Scientist: The target is an AHH domain-containing protein from Rummeliibacillus: MAKVESKSGGKPLQKHHYATNKSKTYTHQLENVTKKYGLELDDTWNKELLPHQGRHPNAYHEYVLDRINEYDAIARGNKEIFLELFEGLKSEVRENPDMLYKEYWLKKK

The starting binder is a nanobody, numbered sequentially along its chain: QVQLVESGGGLVQAGGSLRLSCAASGFDANILLMAWYRQAPGKQRELVAAIFYNDRLTYADFVKGRFTISRGNAKNTVYLQMNSLSVEDTAVYYCATYILRSGGRYKPYWGQGTQVTVSS

The two are predicted to dock like this:
Amino acid sequence: MAKVESKSGGKPLQKHHYATNKSKTYTHQLENVTKKYGLELDDTWNKELLPHQGRHPNAYHEYVLDRINEYDAIARGNKEIFLELFEGLKSEVRENPDMLYKEYWLKKK
Amino acid sequence: QVQLVESGGGLVQAGGSLRLSCAASGFDANILLMAWYRQAPGKQRELVAAIFYNDRLTYADFVKGRFTISRGNAKNTVYLQMNSLSVEDTAVYYCATYILRSGGRYKPYWGQGTQVTVSS
């Protein structure tokens, strides 16, 4: 099969779970929040094709968990508000795809 | 300066109606959502209803069709039409909005609240 080279930073377009469903450390913590809203991590609200490759650092997953906790505090069980707030995190990741990689977090304060 | 001003509260008998208003001023451009919250004595503040920038609506389950949120002619004003009121609706009602900041964080702005008292 021929390799597909993405024009978006030289990385292939691959499905990204914004809140990870593949981490022994983080997935359970994320699900403790999202199940209040009847949301499953493998559903479309949490997935998008993005130019990315490889595993993402713990710092990214911790960032997402922190944001999800904030959104939960604001939404107080209302699914539509939670999802709208989550769109803010998705936009940040789309605009800063370097967040998905260790180097970004090593330079952050 | 961002300001939210609620009005329309008061004393009403059970089964009655009230219309609350929230006027927002001092905002830059787009408001993500405007929401009504309420807080009864000794209870936590809870969501009642919200209207998003694209006019989508959401309501707390306890509303059960009794309340309607709507936007006024000036897009920075929202209303809460409250029908079939009961004593359990007695609370201070607050208007709030949330503005997206960098890092996917939201800054809340709250009004001072308007008292709704429902007598039996």

Colleague: All structures and binding effects here are computed predictions, not measurements.

Scientist: The first mutant combines T58H, Y59S and G103R. Binder Thr58 hydrogen-bonds to target Asn78 and lies against Glu80 and Ile81. Binder Tyr59 grazes target Asn78, and Gly103's backbone bonds to target Tyr63 and Arg67. Does this mutant lose affinity?

Colleague: Yes, predicted affinity falls sharply. No reliable binding pose emerges, so the cause is unclear, and the start remains the working design.

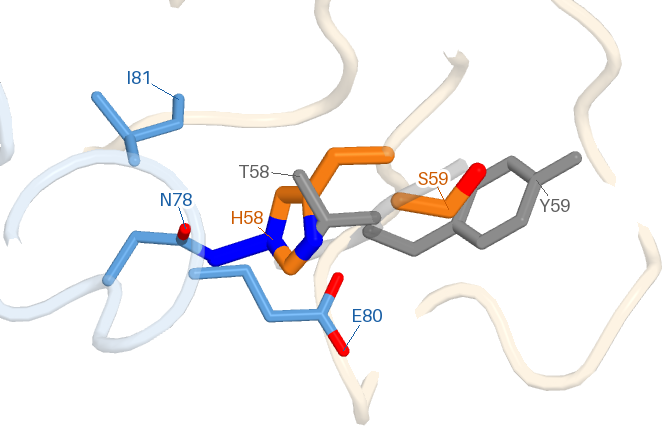
T58H and Y59S near target Asn78, Glu80 and Ile81, with old side chains gray, new ones orange and target residues blue. The close-ups each come from a single predicted structure, whose polar contacts are dashed; the text counts only contacts that most of the models share.

Scientist: Next, T58H joins G104Q and R105T. In CDR3, Gly104's backbone bonds to target Tyr71, while Arg105 forms salt bridges with target Asp66 and Glu70. How does recognition change?

Colleague: Predicted recognition worsens greatly, with no dependable pose. Losing the charge pairs may contribute, but no mutation is isolated.

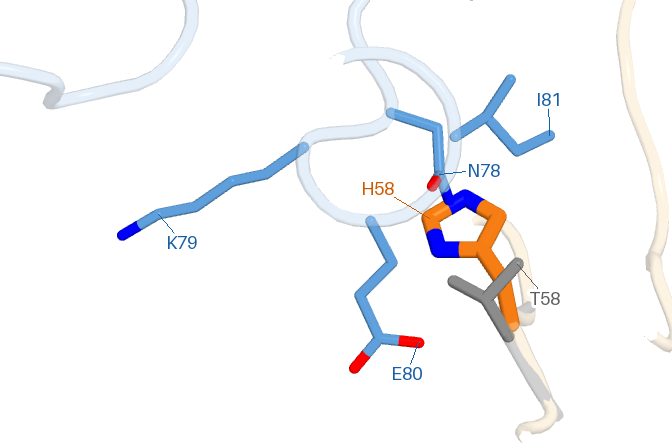
T58H overlaid on the earlier pose, near target Asn78, Glu80 and Ile81.

Scientist: Binder Tyr106 rests against target Tyr71 and Leu85, hydrogen-bonding to the latter's backbone. What do G104R and Y106T do to engagement?

Colleague: Engagement is expected to be much weaker, and the binder's placement is uncertain. Threonine probably cannot span the ring's contacts, and arginine may crowd the loop.

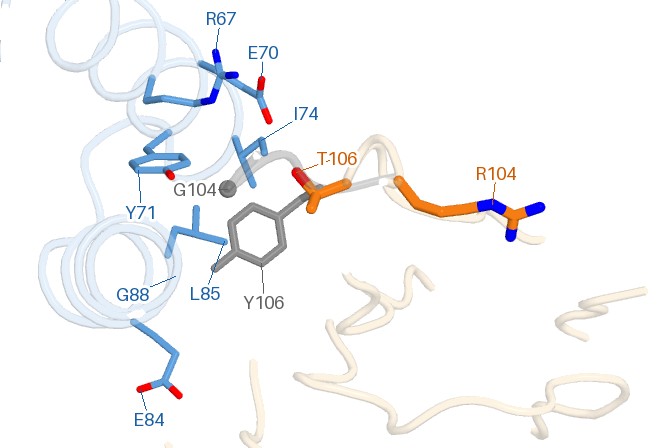
Y106T and G104R overlaid on the earlier pose, near target Glu70, Tyr71 and Leu85.

Scientist: T58L and R105I replace the hydroxyl facing target Asn78 and the charge facing Asp66 and Glu70. Do they weaken or strengthen binding?

Colleague: They weaken predicted binding severely, leaving no trustworthy pose. Neither hydrocarbon side chain can supply those polar interactions, which may matter.

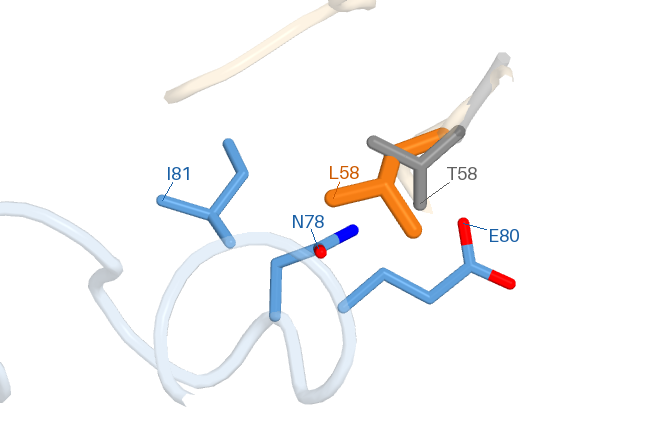
T58L overlaid on the earlier pose, near target Asn78, Glu80 and Ile81.

Scientist: Does G104P alone, at the backbone link to target Tyr71, hurt binding?

Colleague: Yes, modelled binding suffers, and the pose is unresolved. Proline restricts the backbone and lacks an amide hydrogen, either of which could disrupt that link.

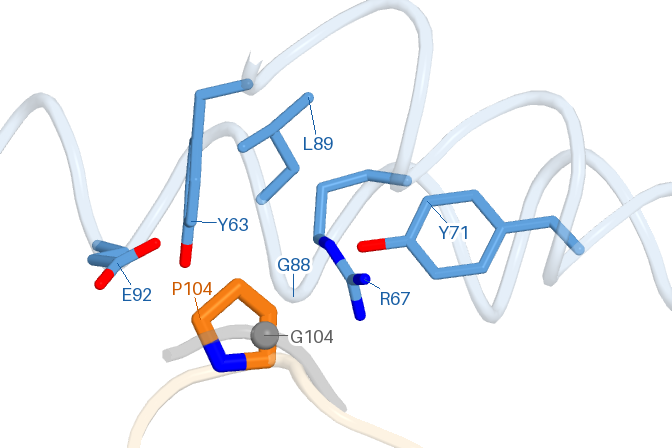
G104P near target Arg67, Tyr71 and Glu92.

Scientist: Y106L removes the ring lying against target Tyr71 and Leu85. Is affinity lost?

Colleague: Yes, predicted affinity drops, with no convincing pose. Hydrophobicity alone seems insufficient, since leucine has neither a flat face nor a side-chain hydrogen-bond donor.

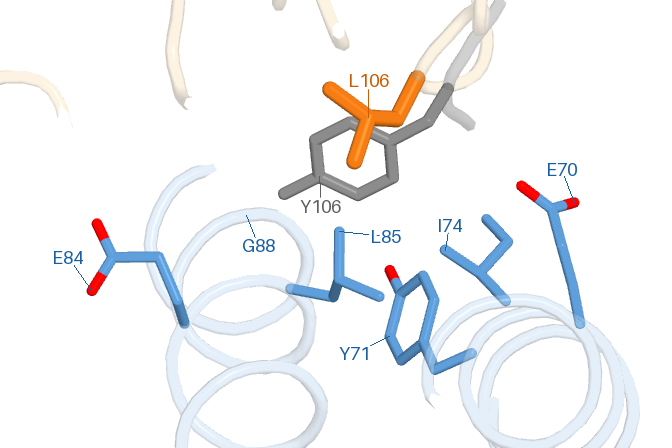
Y106L overlaid on the earlier pose, near target Tyr71 and Leu85.

Scientist: Y53L changes a residue skimming target Glu84, and R105V removes the salt bridges to target Asp66 and Glu70. How is recognition altered?

Colleague: It worsens in the prediction, and no clear pose forms. The lost charge is again a suspect, though the two effects cannot be separated.

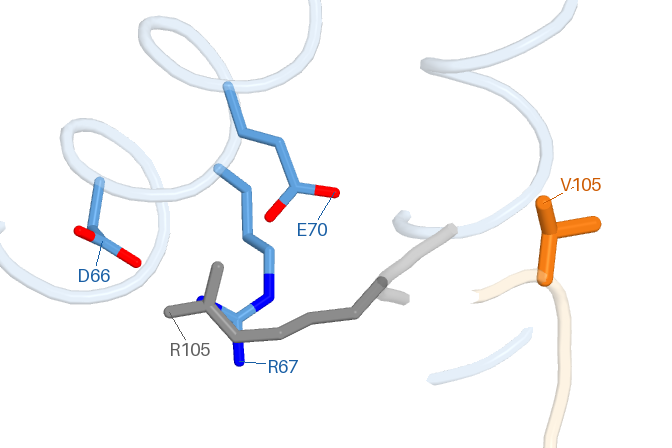
R105V overlaid on the earlier pose, near target Asp66, Arg67 and Glu70.

Scientist: Binder Tyr98 leans on target Ile74, and Gly104 offers only its backbone to target Tyr71. Predict engagement with Y98V and G104S.

Colleague: Stronger engagement is predicted, and this becomes the working design. Ser104 keeps the backbone bond, adds hydrogen bonds to target Arg67, Tyr71 and Glu92, and nestles against Gly88 and Leu89. Val98 only brushes target Ile74 and Leu85. Binder Pro108 now meets target Ile74, while Tyr106 loses a backbone bond to target Glu70. A small hydroxyl bridging the target's helices plausibly explains the gain, though Y98V may contribute.

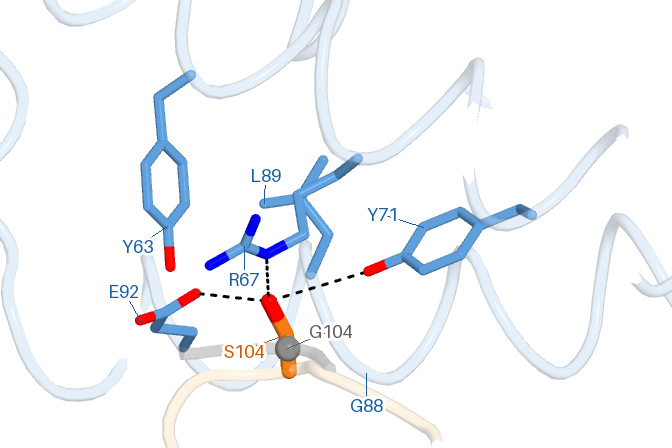
G104S near target Arg67, Tyr71, Gly88, Leu89 and Glu92.

Scientist: On that design, binder Arg56 and Arg105 pair with target Glu84 and Glu70, respectively. Do R56N and R105W weaken or strengthen binding?

Colleague: Computed binding weakens greatly, without a credible pose. Removing both positive charges from this acidic surface is a likely reason.

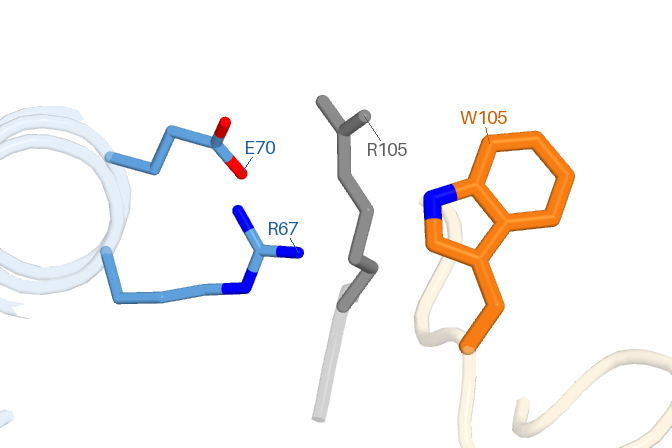
R105W overlaid on the earlier pose, near target Arg67 and Glu70.

Scientist: Binder Thr58 now hydrogen-bonds to target Asn78 and Glu80. Does T58V hurt?

Colleague: No, predicted binding is essentially unchanged, and the working design keeps threonine. Valine loses those bonds but sits against target Glu80 and Ile81, suggesting that compact shape matters more than the hydroxyl.

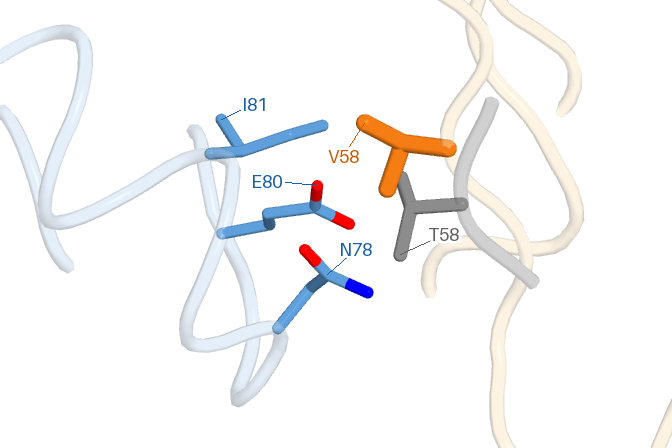
T58V near target Asn78, Glu80 and Ile81.

Scientist: S104M, R105W and P108M alter the serine's hydrogen-bond network, the salt bridge to target Glu70 and a contact with target Ile74. Does this mutant lose affinity?

Colleague: Yes, affinity is predicted to fall. Met104 touches target Glu92, Trp105 target Arg67, and Met108 target Ile74. That packing apparently cannot replace the lost polar bonds.

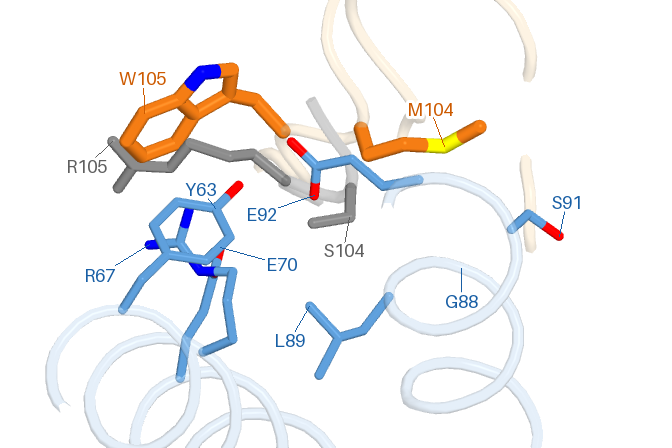
S104M and R105W near target Arg67, Glu70 and Glu92.

Scientist: How does Y106W, at the ring against target Tyr71 and Leu85, alter recognition?

Colleague: Modelled recognition is about the same, so tyrosine stays. Tryptophan preserves the packing and the bond to target Leu85's backbone, although binder Ser104 loses its bond to target Glu92. Given leucine's result, an aromatic donor seems to suit this position.

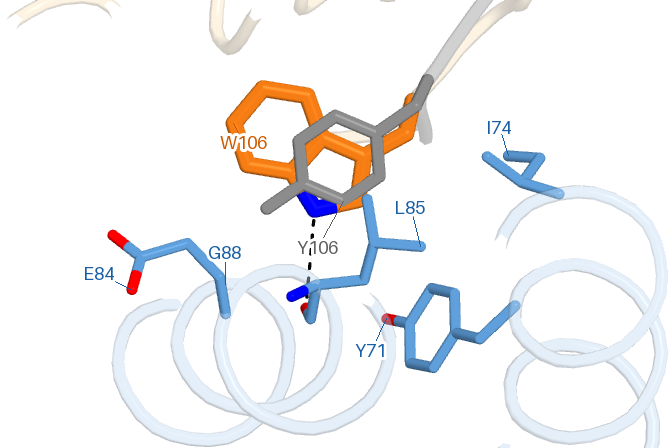
Y106W near target Tyr71 and Leu85.

Scientist: Binder Pro108 rests on target Ile74. What consequence do you expect from P108L?

Colleague: Predicted engagement is stronger, and P108L joins the working design. Leucine makes no persistent target contact here, but binder Tyr106 regains its backbone bond to target Glu70. Releasing proline's constraint may let the loop settle better.

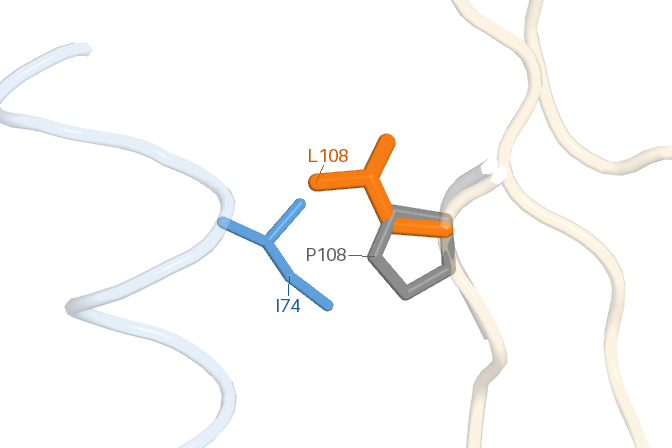
P108L near target Ile74.

Scientist: Binder Leu33 contacts target Ile81, Tyr53 grazes target Glu84, and Thr58 bonds to target Asn78 and Glu80. Do L33K, Y53N and T58Y weaken or strengthen binding?

Colleague: They weaken it greatly in the prediction. Lys33 still meets target Ile81, Asn53 has no stable contact, and Tyr58 engages only target Asn78. Binder Arg56 gains a salt bridge to target Glu80, but Arg45 loses its backbone bond to target Arg76. A charge against a hydrophobic residue, or bulk at 58, could be responsible.

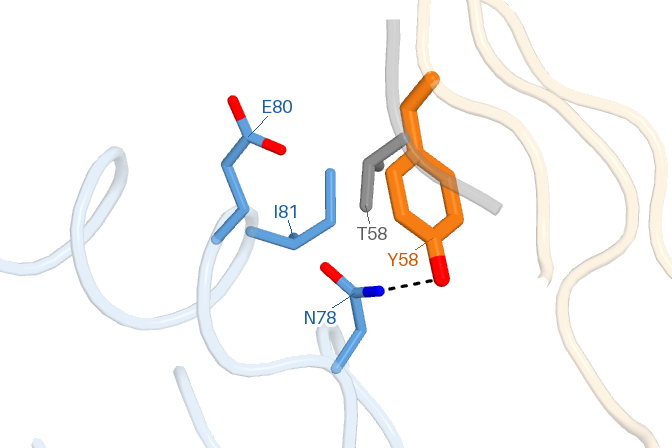
T58Y near target Asn78, Glu80 and Ile81.

Scientist: Binder Leu32 lies against target Glu84 and Leu85, Tyr59 skims target Asn78, and Gly103 now just brushes target Gly88 and Glu92. Do L32I, Y59A and G103P hurt binding?

Colleague: No, they help predicted binding, and all enter the working design. Pro103 presses against target Glu92, and binder Val98 against target Ile74. Ile32 makes only glancing contacts, and Ala59 none that persist. Proline may steady the loop, but no single mutation can take the credit.

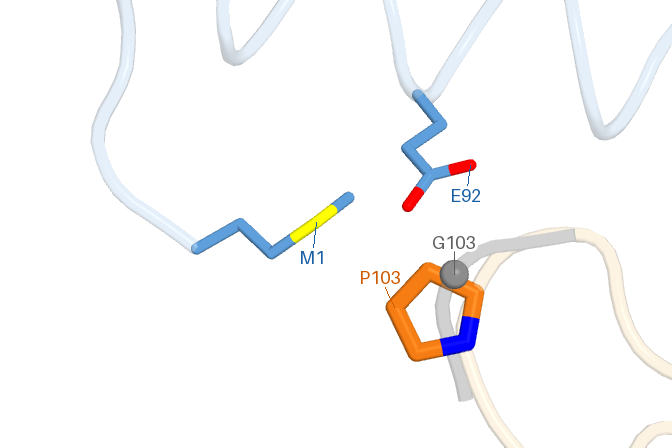
G103P near target Met1 and Glu92.

Scientist: In this background, Thr58 still bonds to target Asn78 and Glu80. Does T58V lose affinity?

Colleague: No, computed affinity is preserved, and threonine stays. Valine contacts only target Glu80, so the hydroxyl again looks dispensable.

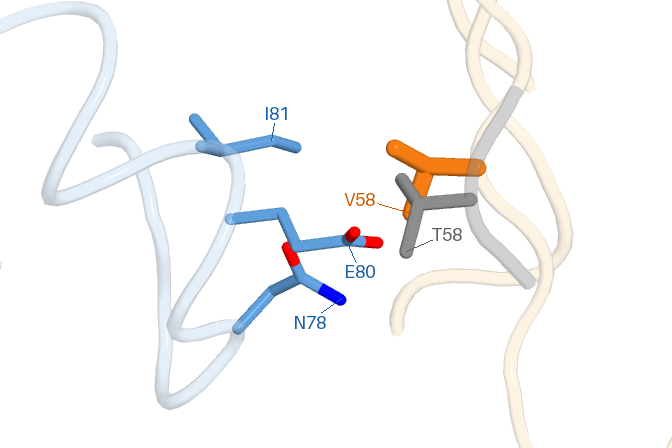
T58V near target Asn78, Glu80 and Ile81.

Scientist: How does L33W alone, at the contact with target Ile81, alter recognition?

Colleague: Predicted recognition worsens greatly. Tryptophan reaches both target Ile74 and Ile81, but binder Val98 loses its hold on the former. The large ring probably crowds a patch that leucine fits.

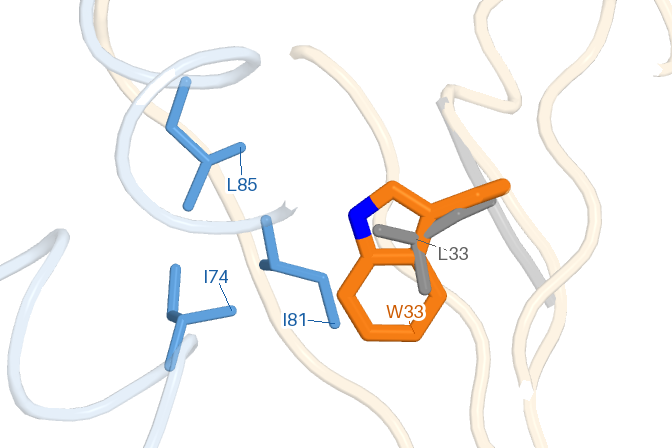
L33W near target Ile74, Ile81 and Leu85.

Scientist: Binder Phe52 covers target Glu80, Ile81 and Glu84. Predict engagement when F52W accompanies T58V, which removes the hydroxyl bonding to target Asn78 and Glu80.

Colleague: Little change is predicted, so neither is kept. Trp52 covers target Ile81, Glu84 and Leu85, Val58 meets target Glu80 and Ile81, and binder Arg56 gains a salt bridge to target Glu80. Gains and losses seem to balance.

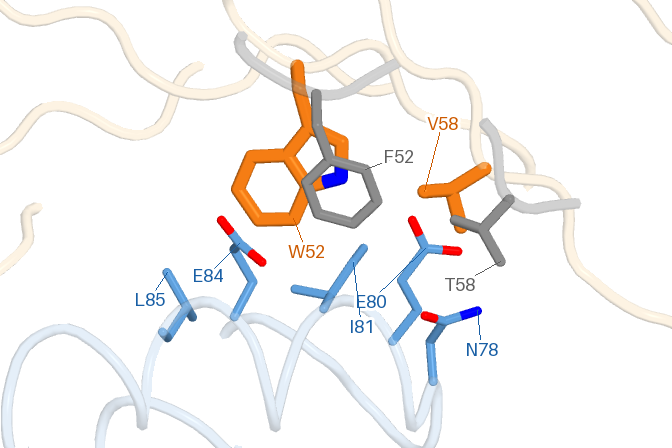
F52W and T58V near target Glu80, Ile81, Glu84 and Leu85.

Scientist: Which design is best overall?

Colleague: The one carrying L32I, Y59A, Y98V, G103P, G104S and P108L. It has a confidently modelled interface and is predicted to bind far better than the start: QVQLVESGGGLVQAGGSLRLSCAASGFDANIILMAWYRQAPGKQRELVAAIFYNDRLTAADFVKGRFTISRGNAKNTVYLQMNSLSVEDTAVYYCATVILRSPSRYKLYWGQGTQVTVSS

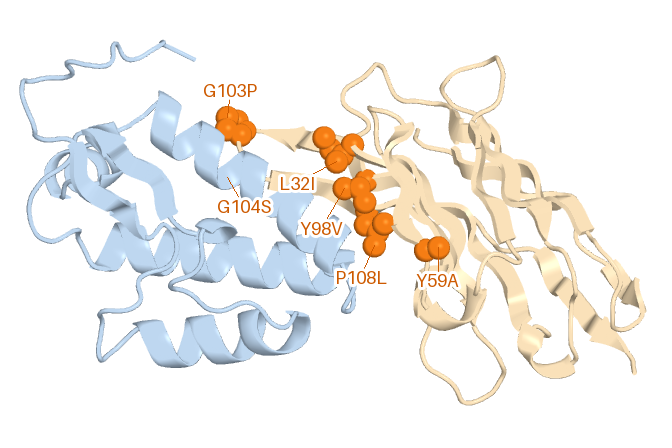
The whole final complex, with the target pale blue, the binder pale orange and side chains that differ from the start as orange spheres.

Scientist: What does this target want from a binder?

Colleague: In CDR3, the predictions favor a small hydrogen-bonding side chain at 104, near target Tyr71 and Glu92, and an aromatic donor at 106, against target Tyr71 and Leu85. They prefer leucine to proline at 108, which reaches target Ile74 in the final design, and they accommodate proline at 103.

Around target Ile81, they favor a medium hydrophobic residue at binder 33, an aromatic at 52 and compact threonine or valine at 58. Binder Arg56, paired with target Glu84, and binder Arg105 look worth keeping, though neither is changed alone and Arg105 ends without its salt bridges.

They disfavor tryptophan at 33, proline at 104 and leucine at 106. Larger residues at 58 or 104 and lysine at 33 also look risky, although that evidence comes only from combined mutations.